# Side-chain swaps in a minibinder against the Appavirus head-to-tail stopper

A histidine sits on a strand amid the largely aromatic and aliphatic side chains of this site on the Appavirus head-to-tail stopper, the target of an 89-residue helical minibinder.

Target sequence: MSDFADIFDDWLTQSVTLRSLLGMTADGPKHADPVPVEDVAVEHARRLVRDSDGREVVSETTLYVPDGKPPFRPGDEVRIGDALATVIRVADFEPFGLFGHKVVNLT

Starting binder: SEERDAIELISIYKDIVEEEVKEKEEGEEPAEYEYSSAEIAFILTLIFKRFPKNSEIKSRIIEILELIIKAKPELEKAANSIIKKVKSN

All structures and binding effects here come from computation, and only experiments could confirm them.

Initially, binder helix 1 lies against the target loop bearing Pro95, Phe96, Leu98 and Phe99. Helix 2 crosses the target's strands at Tyr64 and His101, and helix 4 meets target Phe4, Phe8 and Trp11. Every swap is made in the binder, and each trial is compared with the reference, the best design so far.

## 1. Positions 9, 13, 38 and 43

Swapping leucine 9 to methionine, tyrosine 13 to methionine, alanine 38 to lysine and isoleucine 43 to glutamine is predicted to weaken binding greatly. In the reference, Leu9 of helix 1 rests on target Pro95, Phe96 and Phe99, while Ala38 and Ile43 of helix 2 meet target Glu43 and His101, respectively. The variant cannot be placed reliably, so disrupted packing is only a possible cause.

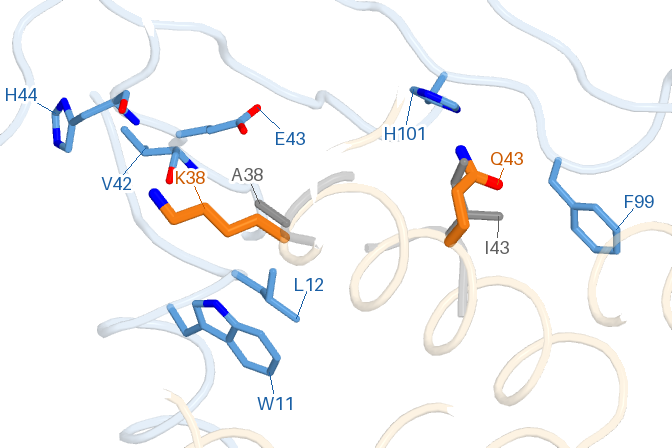
Alanine 38 to lysine and isoleucine 43 to glutamine are overlaid on the reference pose, with old side chains gray, new ones orange and target residues, including Glu43 and His101, blue. The close-ups each come from a single predicted structure, whose polar contacts are dashed; the description keeps to bonds found in a majority of the models.

## 2. Positions 5, 42, 82 and 85

Together, aspartate 5 to tryptophan, phenylalanine 42 to isoleucine, isoleucine 82 to tryptophan and lysine 85 to methionine are predicted to weaken binding. On helix 2, Ile42 keeps target Pro66 and His101 and reaches Leu12, but gives up target Ala41 and Tyr64. Binder Glu39 also loses its hydrogen bond to target His101. Extra packing by Trp5 and Met85 on helices 1 and 4 apparently fails to offset these central losses.

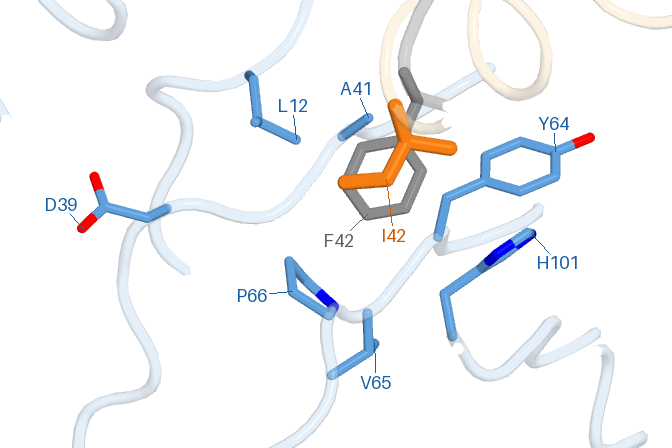
Phenylalanine 42 to isoleucine is shown near target Tyr64, Pro66 and His101.

## 3. Position 34

Glutamate 34 to proline leaves predicted binding about the same. Neither side chain makes a lasting target contact from this loop, which may explain the tolerance, although binder Ile82 loses touch with target Phe8. The starting design remains the reference.

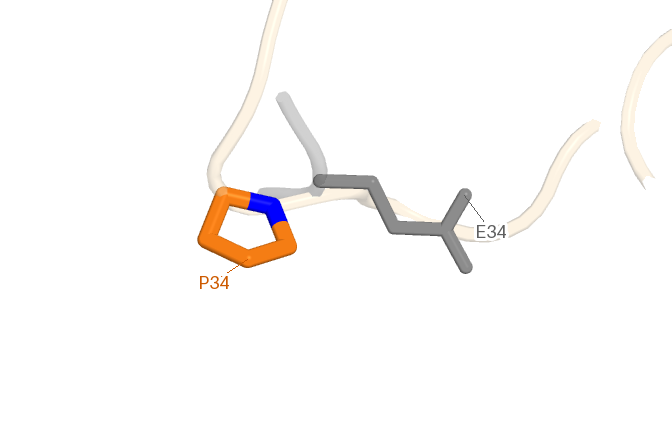
Glutamate 34 to proline is shown with the old binder overlaid on the new pose and no target residue nearby.

## 4. Position 39

Glutamate 39 to glutamine is predicted to strengthen binding. From helix 2, both side chains lie against target Tyr64 and hydrogen-bond to target His101, so the contacts alone do not explain the gain. A neutral amide plausibly keeps that bond while costing less to shield from water than a carboxylate. Gln39 is carried forward.

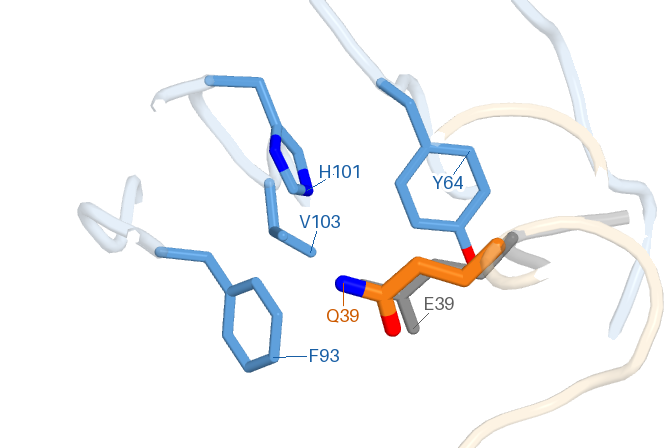
Glutamate 39 to glutamine appears with target Tyr64, Phe93, His101 and Val103.

## 5. Position 5

Little change in binding is predicted for aspartate 5 to glutamate. In the current reference, Asp5 of helix 1 touches target Phe96 and Leu98, whereas the longer Glu5 keeps only Leu98. The lost contact seems to matter little, and the swap is not kept.

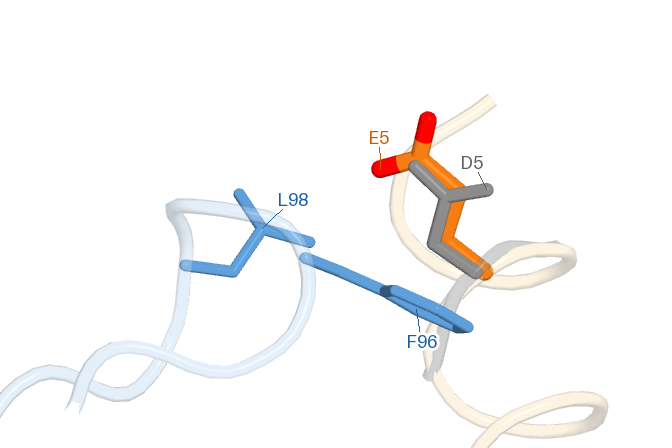
Aspartate 5 to glutamate is drawn beside target Phe96 and Leu98.

## 6. Positions 13, 39, 43 and 78

The combination of tyrosine 13 to serine, glutamine 39 to lysine, isoleucine 43 to alanine and alanine 78 to glycine is predicted to weaken binding sharply. Gln39 and Ile43 both engage target His101 in the reference, and Ala78 meets target Trp11. No dependable pose emerges for the variant. It may lose its fit around the histidine, and glycine may destabilize helix 4, but these effects cannot be separated.

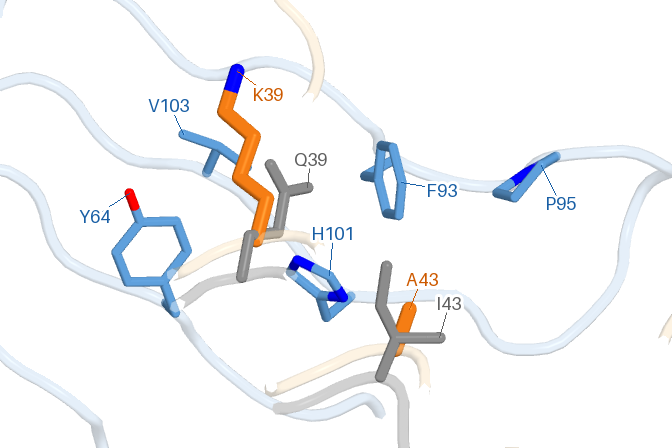
Glutamine 39 to lysine and isoleucine 43 to alanine appear near target Tyr64, Phe93 and His101.

## 7. Positions 8, 35, 46 and 50

This trial swaps glutamate 8 to arginine, tyrosine 35 to alanine, leucine 46 to phenylalanine and arginine 50 to histidine, and predicted binding is much weaker. Position 8 on helix 1 lets go of target Phe96, and loop position 35 releases target Phe93. On helix 2, Phe46 and His50 still reach target Phe99, but Phe46 trades target His101 for Phe8. New hydrogen bonds from helix 4 to target Asp10 and the Asp6 backbone seem insufficient to replace the lost packing.

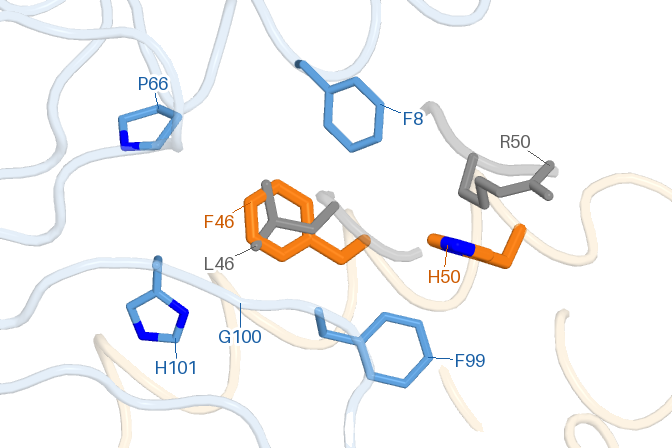
Leucine 46 to phenylalanine and arginine 50 to histidine are shown with target Phe8, Phe99 and His101.

## 8. Position 47

Isoleucine 47 to valine has no appreciable effect on predicted binding. Both branched side chains reach target Phe99 from helix 2, suggesting that isoleucine's extra carbon is dispensable. The reference keeps Ile47.

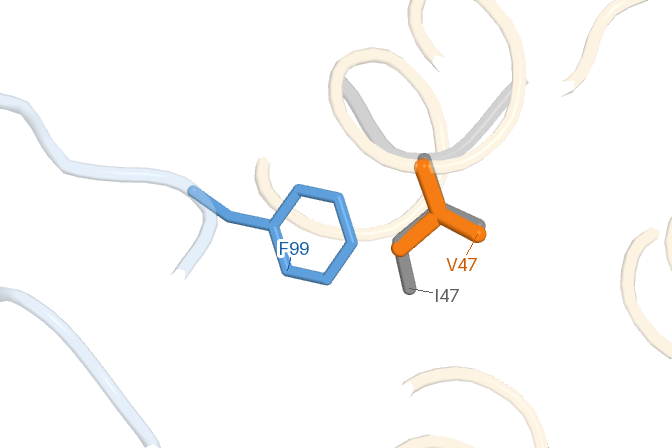
Isoleucine 47 to valine is drawn against target Phe99.

## 9. Positions 35, 36, 42 and 78

Changing tyrosine 35 to glutamate, serine 36 to lysine, phenylalanine 42 to glutamate and alanine 78 to valine is predicted to weaken binding severely. The binder shifts: Glu42 meets target Phe93 instead of the patch around Tyr64 and Pro66, and Lys36 lies on target Phe96 without serine's hydrogen bonds to target Glu43 and Tyr64. Positions 35 and 78 disengage, and helix 1 loses contacts with the target loop. A charge probably suits Phe42's largely nonpolar site poorly, though that swap is not tested alone.

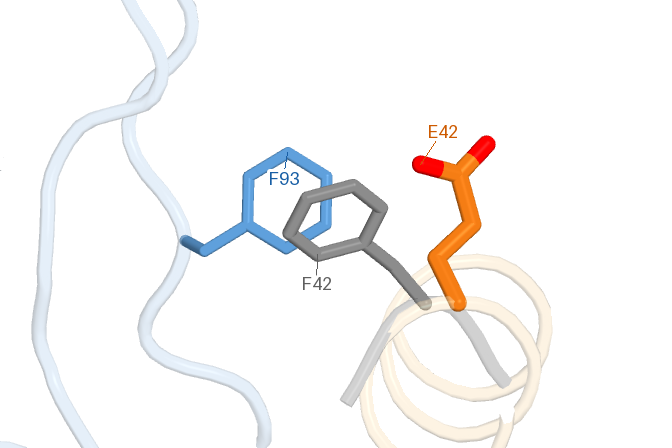
Phenylalanine 42 to glutamate appears with target Phe93, the old binder overlaid on the new pose.

## 10. Position 41

Swapping alanine 41 to isoleucine is predicted to strengthen binding. This helix 2 position touches target Trp11 both before and after. The larger hydrophobic side chain probably covers more of the indole ring, improving an existing contact. Ile41 joins Gln39 in the reference.

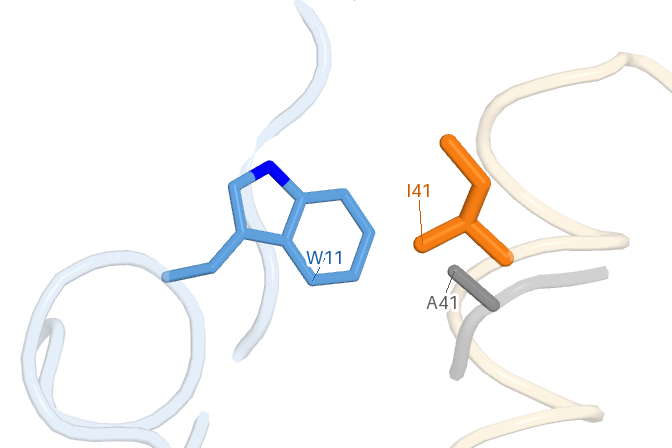
Alanine 41 to isoleucine is shown beside target Trp11.

## 11. Positions 13, 20, 33 and 36

Made together, tyrosine 13 to leucine, glutamate 20 to alanine, tyrosine 33 to arginine and serine 36 to aspartate are predicted to strengthen binding. In the loop before helix 2, Ser36's hydrogen bonds to target Glu43, Arg47 and Tyr64 give way to a salt bridge between Asp36 and target Arg47. Binder Ala38, Gln39 and Phe42 gain contacts with target Tyr64, Val103 and Val65, respectively.

Leu13, Ala20 and Arg33 have no persistent target partner, so the charge pair and closer seating of helix 2 are a plausible explanation. Effects within the binder's own fold may also contribute, and no swap is isolated. All four are carried forward.

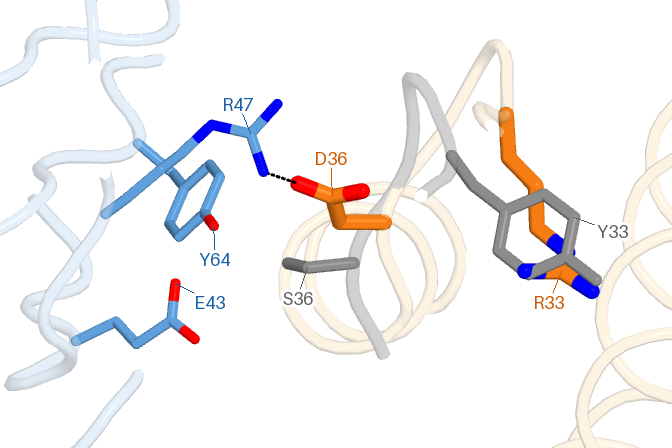
Serine 36 to aspartate and tyrosine 33 to arginine appear with target Glu43, Arg47 and Tyr64.

## 12. Position 47

With isoleucine 47 to tyrosine, binding is predicted to weaken. Tyr47 still meets target Phe99, but neighbouring binder Leu46 loses target His101, while binder Tyr35 and Ala38 pick up target Pro95 and Trp11. Since valine is tolerated here, the bulky ring may alter how helix 2 sits. Ile47 stays.

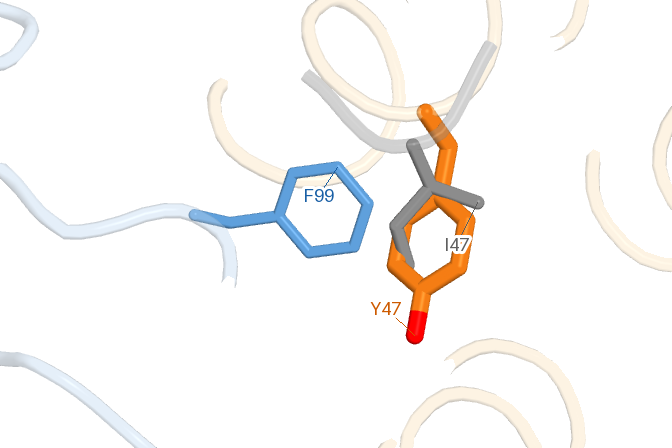
Isoleucine 47 to tyrosine is drawn next to target Phe99.

## 13. Positions 39, 42, 77 and 78

Glutamine 39 to valine, phenylalanine 42 to valine, lysine 77 to valine and alanine 78 to tyrosine are jointly predicted to weaken binding greatly. In the reference, Gln39 and Phe42 cover the strands around target Tyr64 and His101, whereas the two helix 4 residues hardly engage the target. The variant's placement is too uncertain to assign contacts. Valine offers neither glutamine's hydrogen bond nor phenylalanine's reach and is a weaker helix former, making the helix 2 swaps the likelier causes.

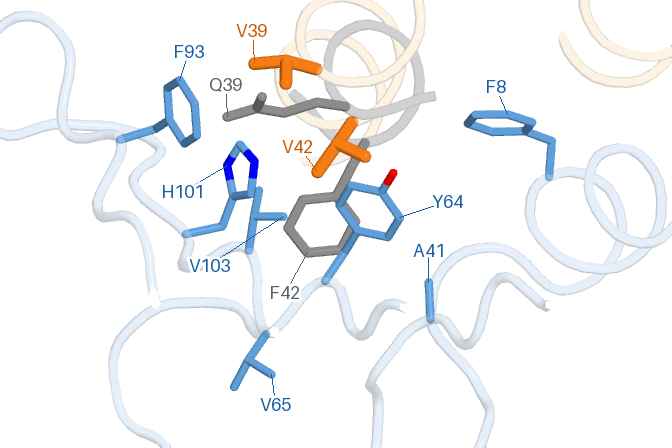
Phenylalanine 42 to valine and glutamine 39 to valine are shown near target Tyr64, Phe93 and His101.

## 14. Position 39

On its own, glutamine 39 to methionine is predicted to weaken binding sharply. Met39 touches the same target residues, Tyr64, Phe93, His101 and Val103, but the hydrogen bond to the histidine disappears. Binder Phe42 also loses target Val65, and binder Asp36 comes close to the like-charged target Glu43. Nonpolar packing apparently cannot replace the polar contact that glutamate and glutamine both make, and Gln39 stays.

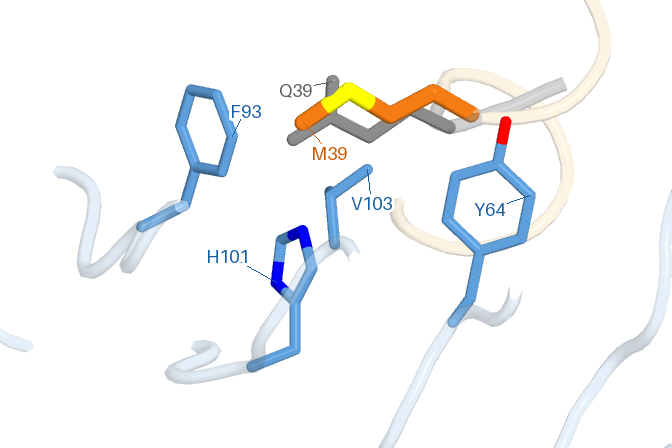
Glutamine 39 to methionine appears among target Tyr64, Phe93, His101 and Val103.

## 15. Positions 6, 45, 51 and 75

Combining alanine 6 to leucine, threonine 45 to phenylalanine, phenylalanine 51 to threonine and leucine 75 to isoleucine gives far weaker predicted binding. Leu6 of helix 1 retains target Phe99, and Phe45 of helix 2 newly reaches target Leu12 and Thr13, while loop residues Thr51 and Ile75 make no lasting contact. Binder Glu2, Gln39 and Phe42 lose target Leu98, Val103 and Val65, respectively. The added bulk may nudge both helices from their earlier fit.

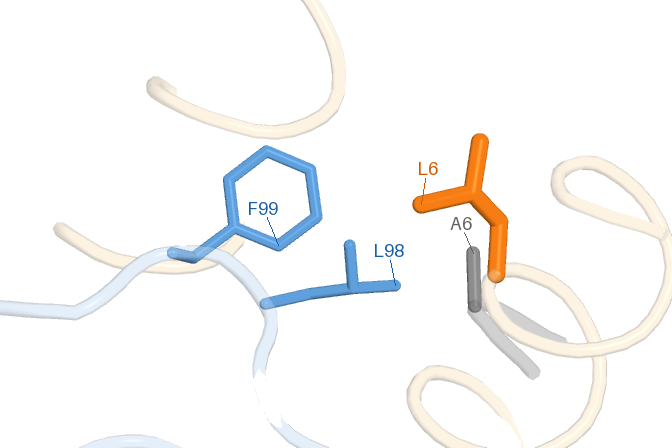
Alanine 6 to leucine is drawn with target Leu98 and Phe99.

## 16. Position 34

Glutamate 34 to lysine is predicted to leave binding essentially unchanged. Either loop residue only grazes target Phe93, so the charge reversal probably lies too far toward the edge to matter. The swap is not adopted.

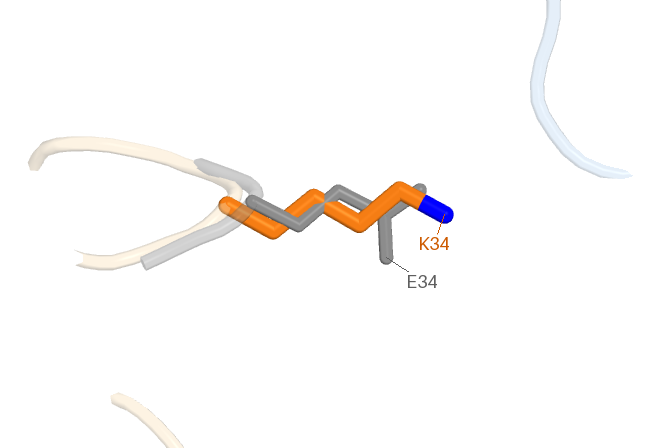
Glutamate 34 to lysine is shown with no target residue close enough to draw.

## The resulting design and the target's preferences

The best design is the reference set in trial 11, which is predicted to bind far more strongly than the start and has a confidently modelled interface. It carries Leu13, Ala20, Arg33, Asp36, Gln39 and Ile41.

Final binder: SEERDAIELISILKDIVEEAVKEKEEGEEPAEREYDSAQIIFILTLIFKRFPKNSEIKSRIIEILELIIKAKPELEKAANSIIKKVKSN

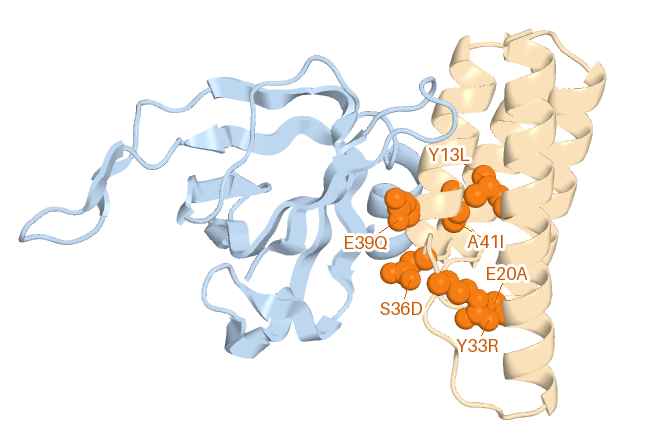
The whole final complex shows the target in pale blue and the binder in pale orange, with side chains that differ from the start as orange spheres.

The predictions favor an interface carried by helix 2. Single swaps support a neutral hydrogen-bonding glutamine at binder position 39, facing target His101, and a hydrophobic side chain larger than alanine at 41, facing target Trp11. At 47, they favor compact isoleucine or valine against target Phe99.

Combined swaps give less direct support for an aromatic ring at binder position 42, over target Tyr64 and Pro66, and for aspartate at 36, paired with target Arg47. They also suggest preserving binder Leu9 against the target's hydrophobic loop, Tyr35 against target Phe93, and Ile43 and Leu46 around target His101.

The predictions disfavor losing the hydrogen bond at 39 or placing tyrosine at 47 and, less certainly, a smaller or charged residue at 42 or added bulk at 6 and 45. New peripheral contacts are not expected to compensate for a poorer fit across the target's strands.